# Designing a minibinder against a flavodoxin family protein

The target is a flavodoxin family protein from Alteromonadales, and the sequence used may be just one domain of it.

Target sequence: MIKTAIILGSARSDGNTAKLVERVASTLSADVFDLNTYRVLPFDYCGSADDDFRVLSSQLLDYHRLIFATPMYWYSASAQMKAFLDRLTDFLREEKDKGRQLRGKHGLLLATGASQAPAPCFEQMFTLTFKYLGMTDEGMLYCDCSNGFDNTTHNVIIDRYLAQLSTEMSVNKSACV

Starting binder, 73 residues: SPENQREIAELQRQLAVSEARVDRLEAQLSQAKADLLANDTPENRERVASLAEQLNIAYKIDWALEVAIDERQ

Structure prediction before any mutation:
Amino acid sequence: MIKTAIILGSARSDGNTAKLVERVASTLSADVFDLNTYRVLPFDYCGSADDDFRVLSSQLLDYHRLIFATPMYWYSASAQMKAFLDRLTDFLREEKDKGRQLRGKHGLLLATGASQAPAPCFEQMFTLTFKYLGMTDEGMLYCDCSNGFDNTTHNVIIDRYLAQLSTEMSVNKSACV
Amino acid sequence: SPENQREIAELQRQLAVSEARVDRLEAQLSQAKADLLANDTPENRERVASLAEQLNIAYKIDWALEVAIDERQ
Repeated sequence: MIKTAIILGSARSDGNTAKLVERVASTLSADVFDLNTYRVLPFDYCGSADDDFRVLSSQLLDYHRLIFATPMYWYSASAQMKAFLDRLTDFLREEKDKGRQLRGKHGLLLATGASQAPAPCFEQMFTLTFKYLGMTDEGMLYCDCSNGFDNTTHNVIIDRYLAQLSTEMSVNKSACV
Repeated sequence: SPENQREIAELQRQLAVSEARVDRLEAQLSQAKADLLANDTPENRERVASLAEQLNIAYKIDWALEVAIDERQ
């Protein structure tokens, strides 16, 4: 199995996105990094804060797949997720050796929202971010949670997506013997 | 391929130019920060802020060139 981390950026650690993350993490044996438990200060042109972003970002480099999990707020990522994404600028600058380690990792967007489908600009923000970082884009899993997260409705969609993801990895890998 | 090799060569030339600009801006920012530490004036604060922003843009350009080269290899 690909070593997978899920970066959870949500206003609530027990909301719809957190429930989706728990479900996906169980299937992928992924480690969950809840941004609510880390102090990540805004990006600063004149020098990034020595805060929890340094430790968190170093830990994430040990994973081959990074899943970015966020609700769609105002057609975009949550404030918690956006602060984390802005701090990735450190990887282009003083932490560039670490930034180069992102190249070739797999990126995946995991999202919830209050509409049947996300706004195209929401997914495009992550697609462009993964491309810019040199990551392999594995797409998005979006759950319509207008009626809350629901095992009956959402498990079918989640299981189908994860099965497809596993099949694509098998086709793209050399056989292990 | 021959076309990929020509594209990589041009990107490498652009990268060398970009890295020289990054080096110049890093040196200028380092000096501006020292000047500010020695004499905290509005002019010195503005110079640090302006150079920091210019350097951030230069880093983004430099990074994009590196990824473009990597994608063609």

The site spans loop and helix on the target, including F43, Y45 and C46, a largely basic stretch from L92 to R103, and the area around Y132. The binder meets it mainly with its second helix, where every substitution lies except those at position 33, in the first helix.

All structures and outcomes here are computed predictions, untested in the laboratory. Each variant is compared with the parent sequence, the best design up to that point.

## The C46 loop and the surface around Y132

What happens with K33->V and V67->E? The binder's K33 hydrogen-bonds to the backbone of target C46, while V67 only grazes target R103, K131, Y132 and G134. Predicted binding is greatly reduced, and no reliable complex emerges. Valine cannot make lysine's side-chain hydrogen bond, and glutamate may be costly to bury beside Y132, but either substitution could be responsible.

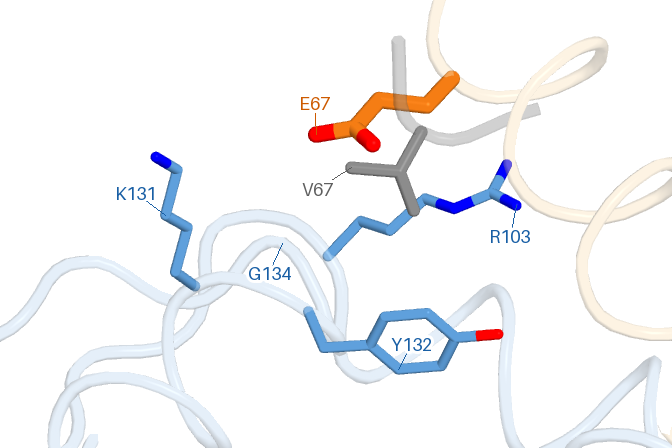
V67->E near target R103, K131, Y132 and G134, with the old side chain gray, the new one orange and target residues blue. Dashes in these pictures mark polar contacts in a single prediction; the text counts only contacts that most of the models share.

How do W63->L and V67->H fare? The binder's W63 lies against target L92, K96, G99, R100, R103, Y132 and L133 and hydrogen-bonds to the Y132 backbone; V67 sits lightly alongside. The pair is predicted to be very harmful, leaving the binder's placement uncertain. Leucine probably fills less of this broad hollow, though histidine may share the blame.

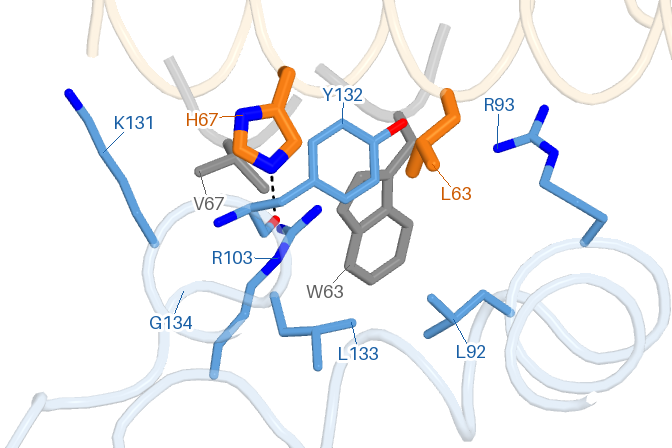
W63->L and V67->H among target L92, R103, Y132 and neighboring residues.

What about Y59->Q with W63->F? Binder Y59 rests on target R93, and W63 occupies the hollow between target L92 and Y132. This variant is inferior by the score and has no dependable docked structure. Shrinking one aromatic side chain while removing its neighbor may leave too little packing surface.

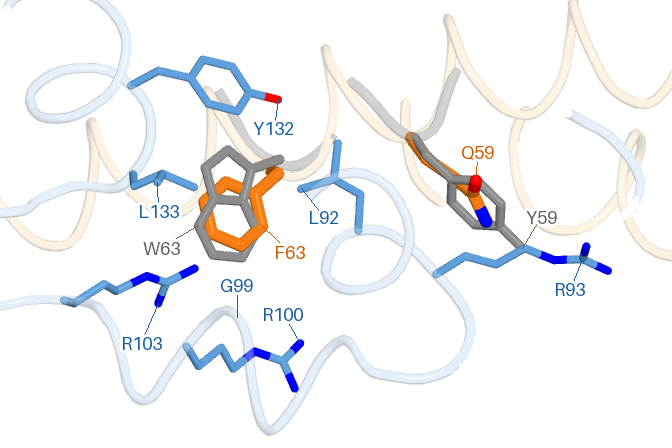
W63->F and Y59->Q with target L92, R93, R103 and Y132.

What if Y59->Q comes with A49->F? In the parent sequence, Y59 covers target R93 and A49 just brushes target C46. Predicted binding is essentially unchanged. The new F49 lies against target Y45, and Q59 still contacts R93. The tyrosine seems replaceable here, although the added phenylalanine could be offsetting a loss.

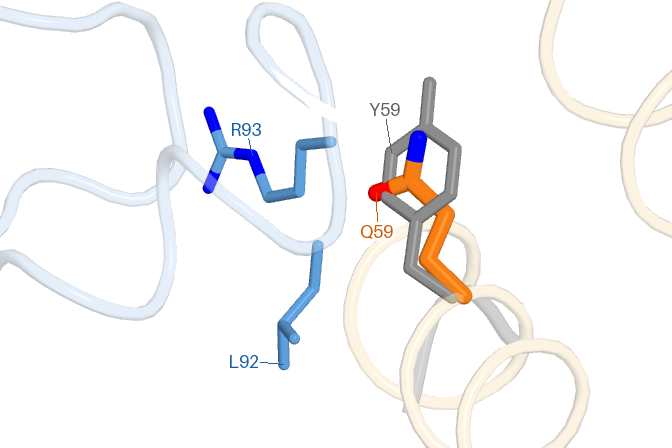
Y59->Q beside target L92 and R93.

## The basic patch and its surroundings

What follows from A52->K and E66->Q? Binder A52 nestles against target Y45 and C46, and E66 forms salt bridges with target K96, R100 and R103. Predicted binding falls sharply, with no trustworthy arrangement of the two proteins. Glutamine keeps glutamate's shape but loses the charge that suits this patch, and lysine may crowd the space alanine occupies.

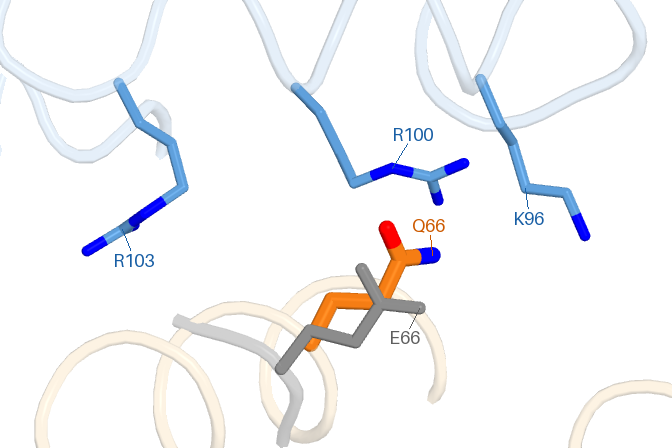
E66->Q facing target K96, R100 and R103.

How does the binder respond to K60->T and E66->S? Its K60 makes a backbone hydrogen bond with target Y132, and E66 pairs with the target's basic patch. The substitutions are predicted to be harmful, and the model cannot place the binder with confidence. Serine is short and neutral, so lost salt bridges are a plausible cause, with threonine's contribution unknown.

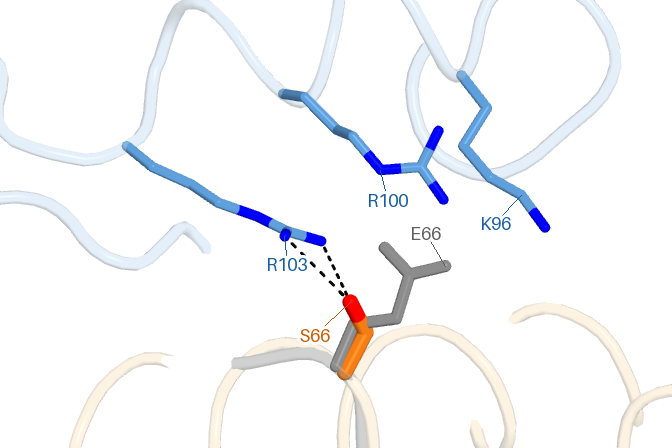
E66->S with target K96, R100 and R103.

What does W63->F do alongside D70->F? Binder W63 spans the target's hollow, whereas D70 scarcely reaches target R103. The variant is about level by the score. F63 retains target L92, K96, G99, Y132 and L133 but loses R100, R103 and the hydrogen bond, while F70 settles against R103 and G104. Packing at position 70 may compensate for the smaller ring.

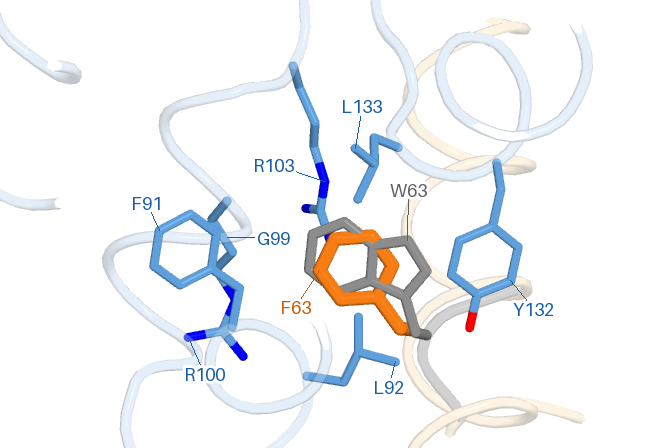
W63->F among target L92, G99, R100, R103, Y132 and L133.

What is the effect of K33->F and E53->F? Binder K33 bonds to the backbone of target C46, and E53 lies against target Y45. Together they are predicted to be harmless, with no clear gain. F33 makes only glancing contact with C46, and F53 keeps the contact with Y45. The lysine's hydrogen bond appears dispensable in this combination.

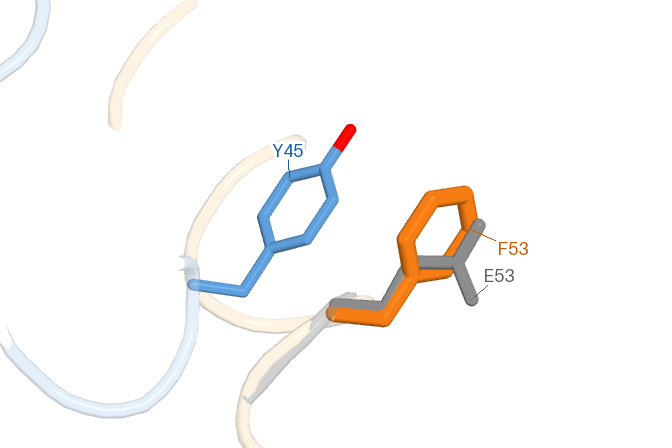
E53->F beside target Y45.

How does Y59->Q fare with E66->K? Binder Y59 leans on target R93, and E66 is held by target K96, R100 and R103. The variant is far inferior by the score and yields no credible complex. Since Y59->Q is tolerated alongside A49->F, suspicion falls on the lysine, which would bring positive charge into a positive patch.

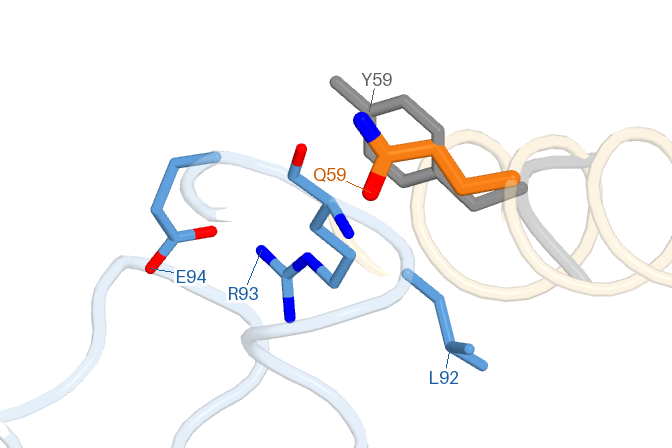
Y59->Q laid onto the parent's pose, near target L92, R93 and E94.

## The ends and middle of the contact surface

What comes of V67->I and D70->Y? Both binder residues have only light contacts, V67 around target Y132 and D70 with target R103. Predicted binding is improved, and this variant becomes the parent sequence. I67 packs against R103 and Y132, while Y70 lies on R103 and G134 and hydrogen-bonds to the G104 backbone. Binder W63 loses contact with target L133. The larger side chains probably fill loosely occupied space, though their separate effects are unknown.

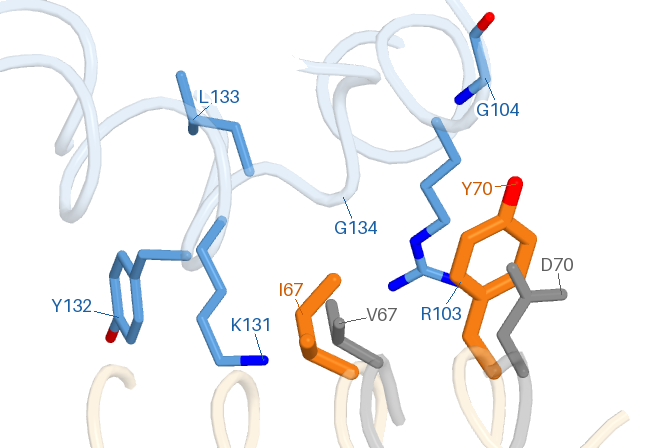
V67->I and D70->Y with target R103, G104, Y132 and G134.

What do N56->Y and E71->W bring? In the new parent sequence, N56 contacts target F43 and Y45 and hydrogen-bonds to R93, while E71 forms a salt bridge with target K131. The pair is predicted to be helpful, and both are carried forward. Y56 keeps F43 and Y45 and adds T89. W71 covers target K131, G134 and M135 and hydrogen-bonds to the K131 backbone, and binder I67 now reaches target L133. Broader aromatic packing apparently outweighs the polar contacts given up.

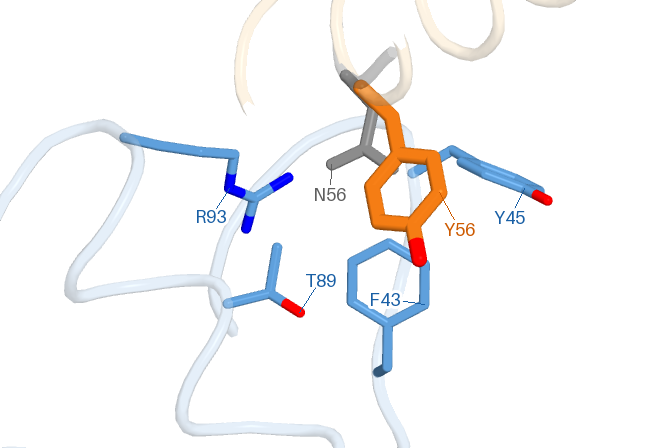
N56->Y among target F43, Y45, T89 and R93.

What happens when E53->F is paired with K60->H? Binder E53 sits against target Y45, and K60 has its backbone hydrogen bond with target Y132. This variant is superior by the score and takes over as the parent sequence. F53 stays on Y45. H60 preserves the backbone bond, adds a further hydrogen bond to Y132, and packs against L92 and Y132. Those additions make histidine the likelier contributor, but it is never tested alone.

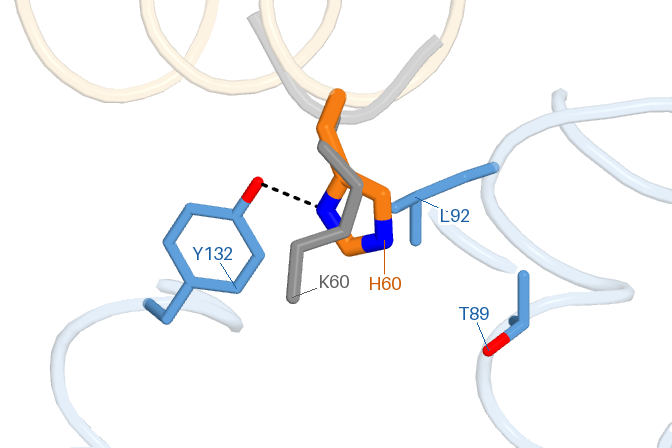
K60->H near target T89, L92 and Y132.

## The basic patch and the edges of the site

How do E66->M and Y70->L affect this parent sequence? Its E66 pairs with target K96, R100 and R103, and Y70 engages target R103, G134 and the G104 backbone. Predicted binding is greatly reduced. M66 contacts only K96 and L70 only R103; binder I67 also loses target L133, and W71 loses target M135. Nonpolar side chains cannot supply the salt bridges or the hydrogen bond, and the neighboring packing seems to loosen as well.

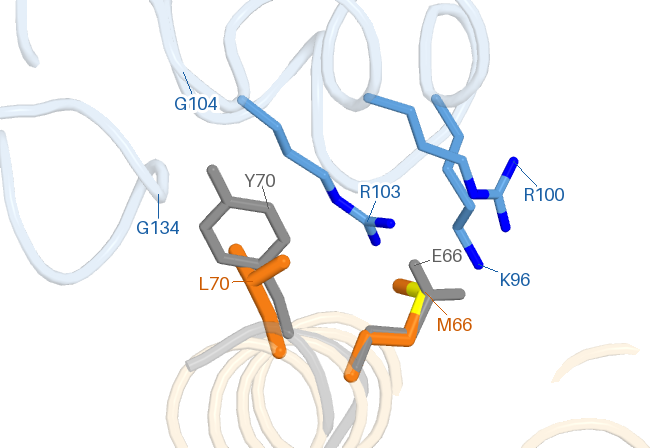
E66->M and Y70->L with target K96, R100, R103, G104 and G134.

What about E66->R with W71->E? Binder E66 complements the target's basic patch, and W71 covers target K131, G134 and M135. The combination is predicted to be very harmful, and no convincing bound structure results. Arginine is likely repelled by the patch, while returning to glutamate at position 71 gives up the tryptophan's packing.

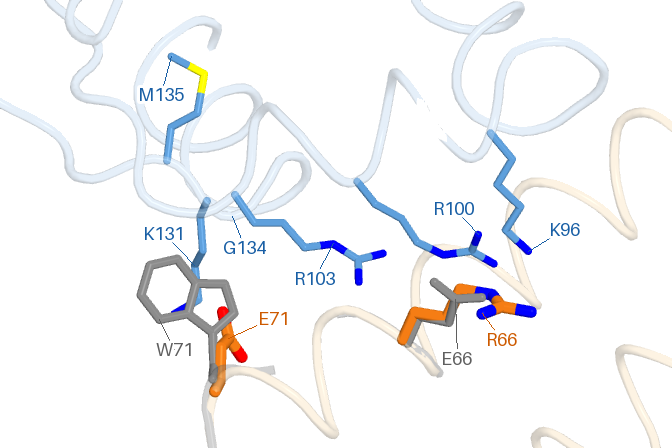
W71->E and E66->R laid onto the parent's pose, with target K96, R100, R103, K131, G134 and M135.

Where do W63->N and E66->G lead? Binder W63 fills the hollow between target L92 and Y132, next to the salt bridges of E66. Predicted binding is reduced. N63 keeps L92, Y132 and the bond to the Y132 backbone, but G66 hardly meets R103. A new salt bridge from binder E19 to target R100 apparently cannot make up for the lost packing and charge pairing, and glycine may also weaken the helix.

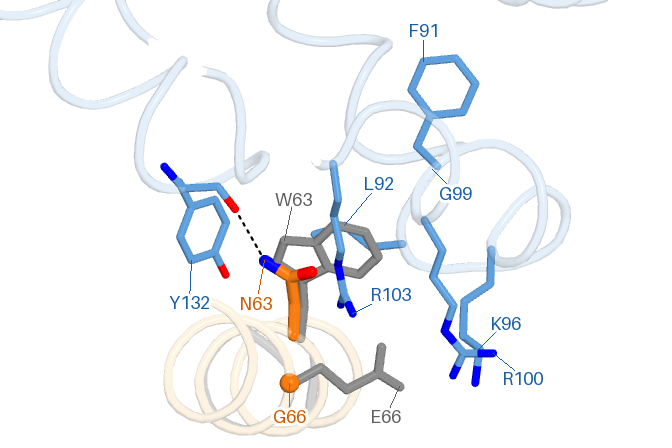
W63->N and E66->G among target L92, K96, R100, R103 and Y132.

What results from K33->F and W71->Y? Binder K33 bonds to the backbone of target C46, while W71 bonds to the backbone of target K131 and covers G134 and M135. The variant is much inferior by the score, with no reliable docking. K33->F is tolerated in an earlier variant, so tyrosine may be a poor stand-in for tryptophan here. The background differs, however, and no new contacts are available to explain the drop.

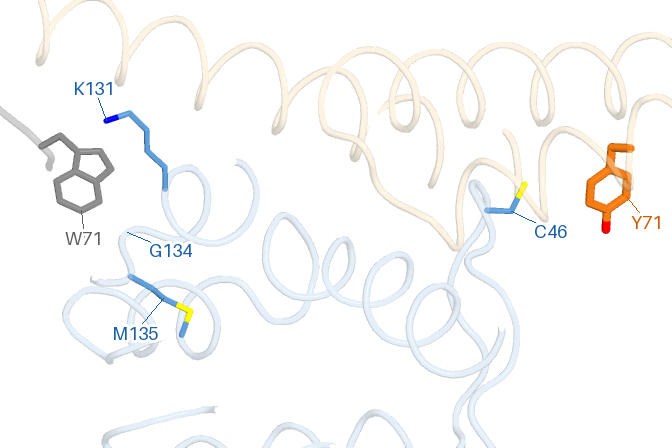
W71->Y laid onto the parent's pose, with target C46, K131, G134 and M135.

## The whole interface

The best design carries E53->F, N56->Y, K60->H, V67->I, D70->Y and E71->W. It is far superior to the start by the score, and its predicted interface is confident.

Final sequence: SPENQREIAELQRQLAVSEARVDRLEAQLSQAKADLLANDTPENRERVASLAFQLYIAYHIDWALEIAIYWRQ

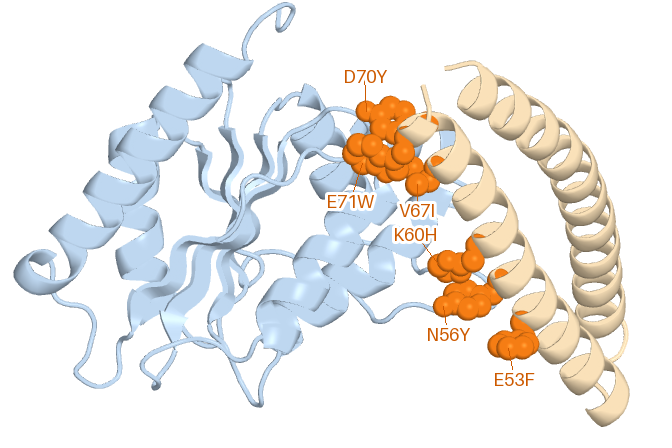
The final complex, with the target pale blue, the binder pale orange and the side chains that differ from the start as orange spheres.

The predictions favor an acidic residue at binder position 66, facing target K96, R100 and R103, with binder D62 also pairing with K96. Every variant that replaces E66 fares worse, although each carries a second substitution. Beside it, they favor a large aromatic at position 63 in the hollow between target L92 and Y132: tryptophan, with phenylalanine tolerated when F70 accompanies it.

Around that center, the predictions favor fuller packing combined with hydrogen bonding. Binder H60 and I67 flank target Y132, Y70 reaches the G104 backbone, and W71 covers K131, G134 and M135. At the other end, binder Y56 and F53 lie against target Y45, with the small A52 alongside. Positions 33 and 59 tolerate change in some combinations only.

The choices to avoid, judging from these paired substitutions, are neutral or positive residues at binder position 66, smaller nonaromatic residues at 63, polar residues at 67, and giving up Y70 or W71 once they are in place.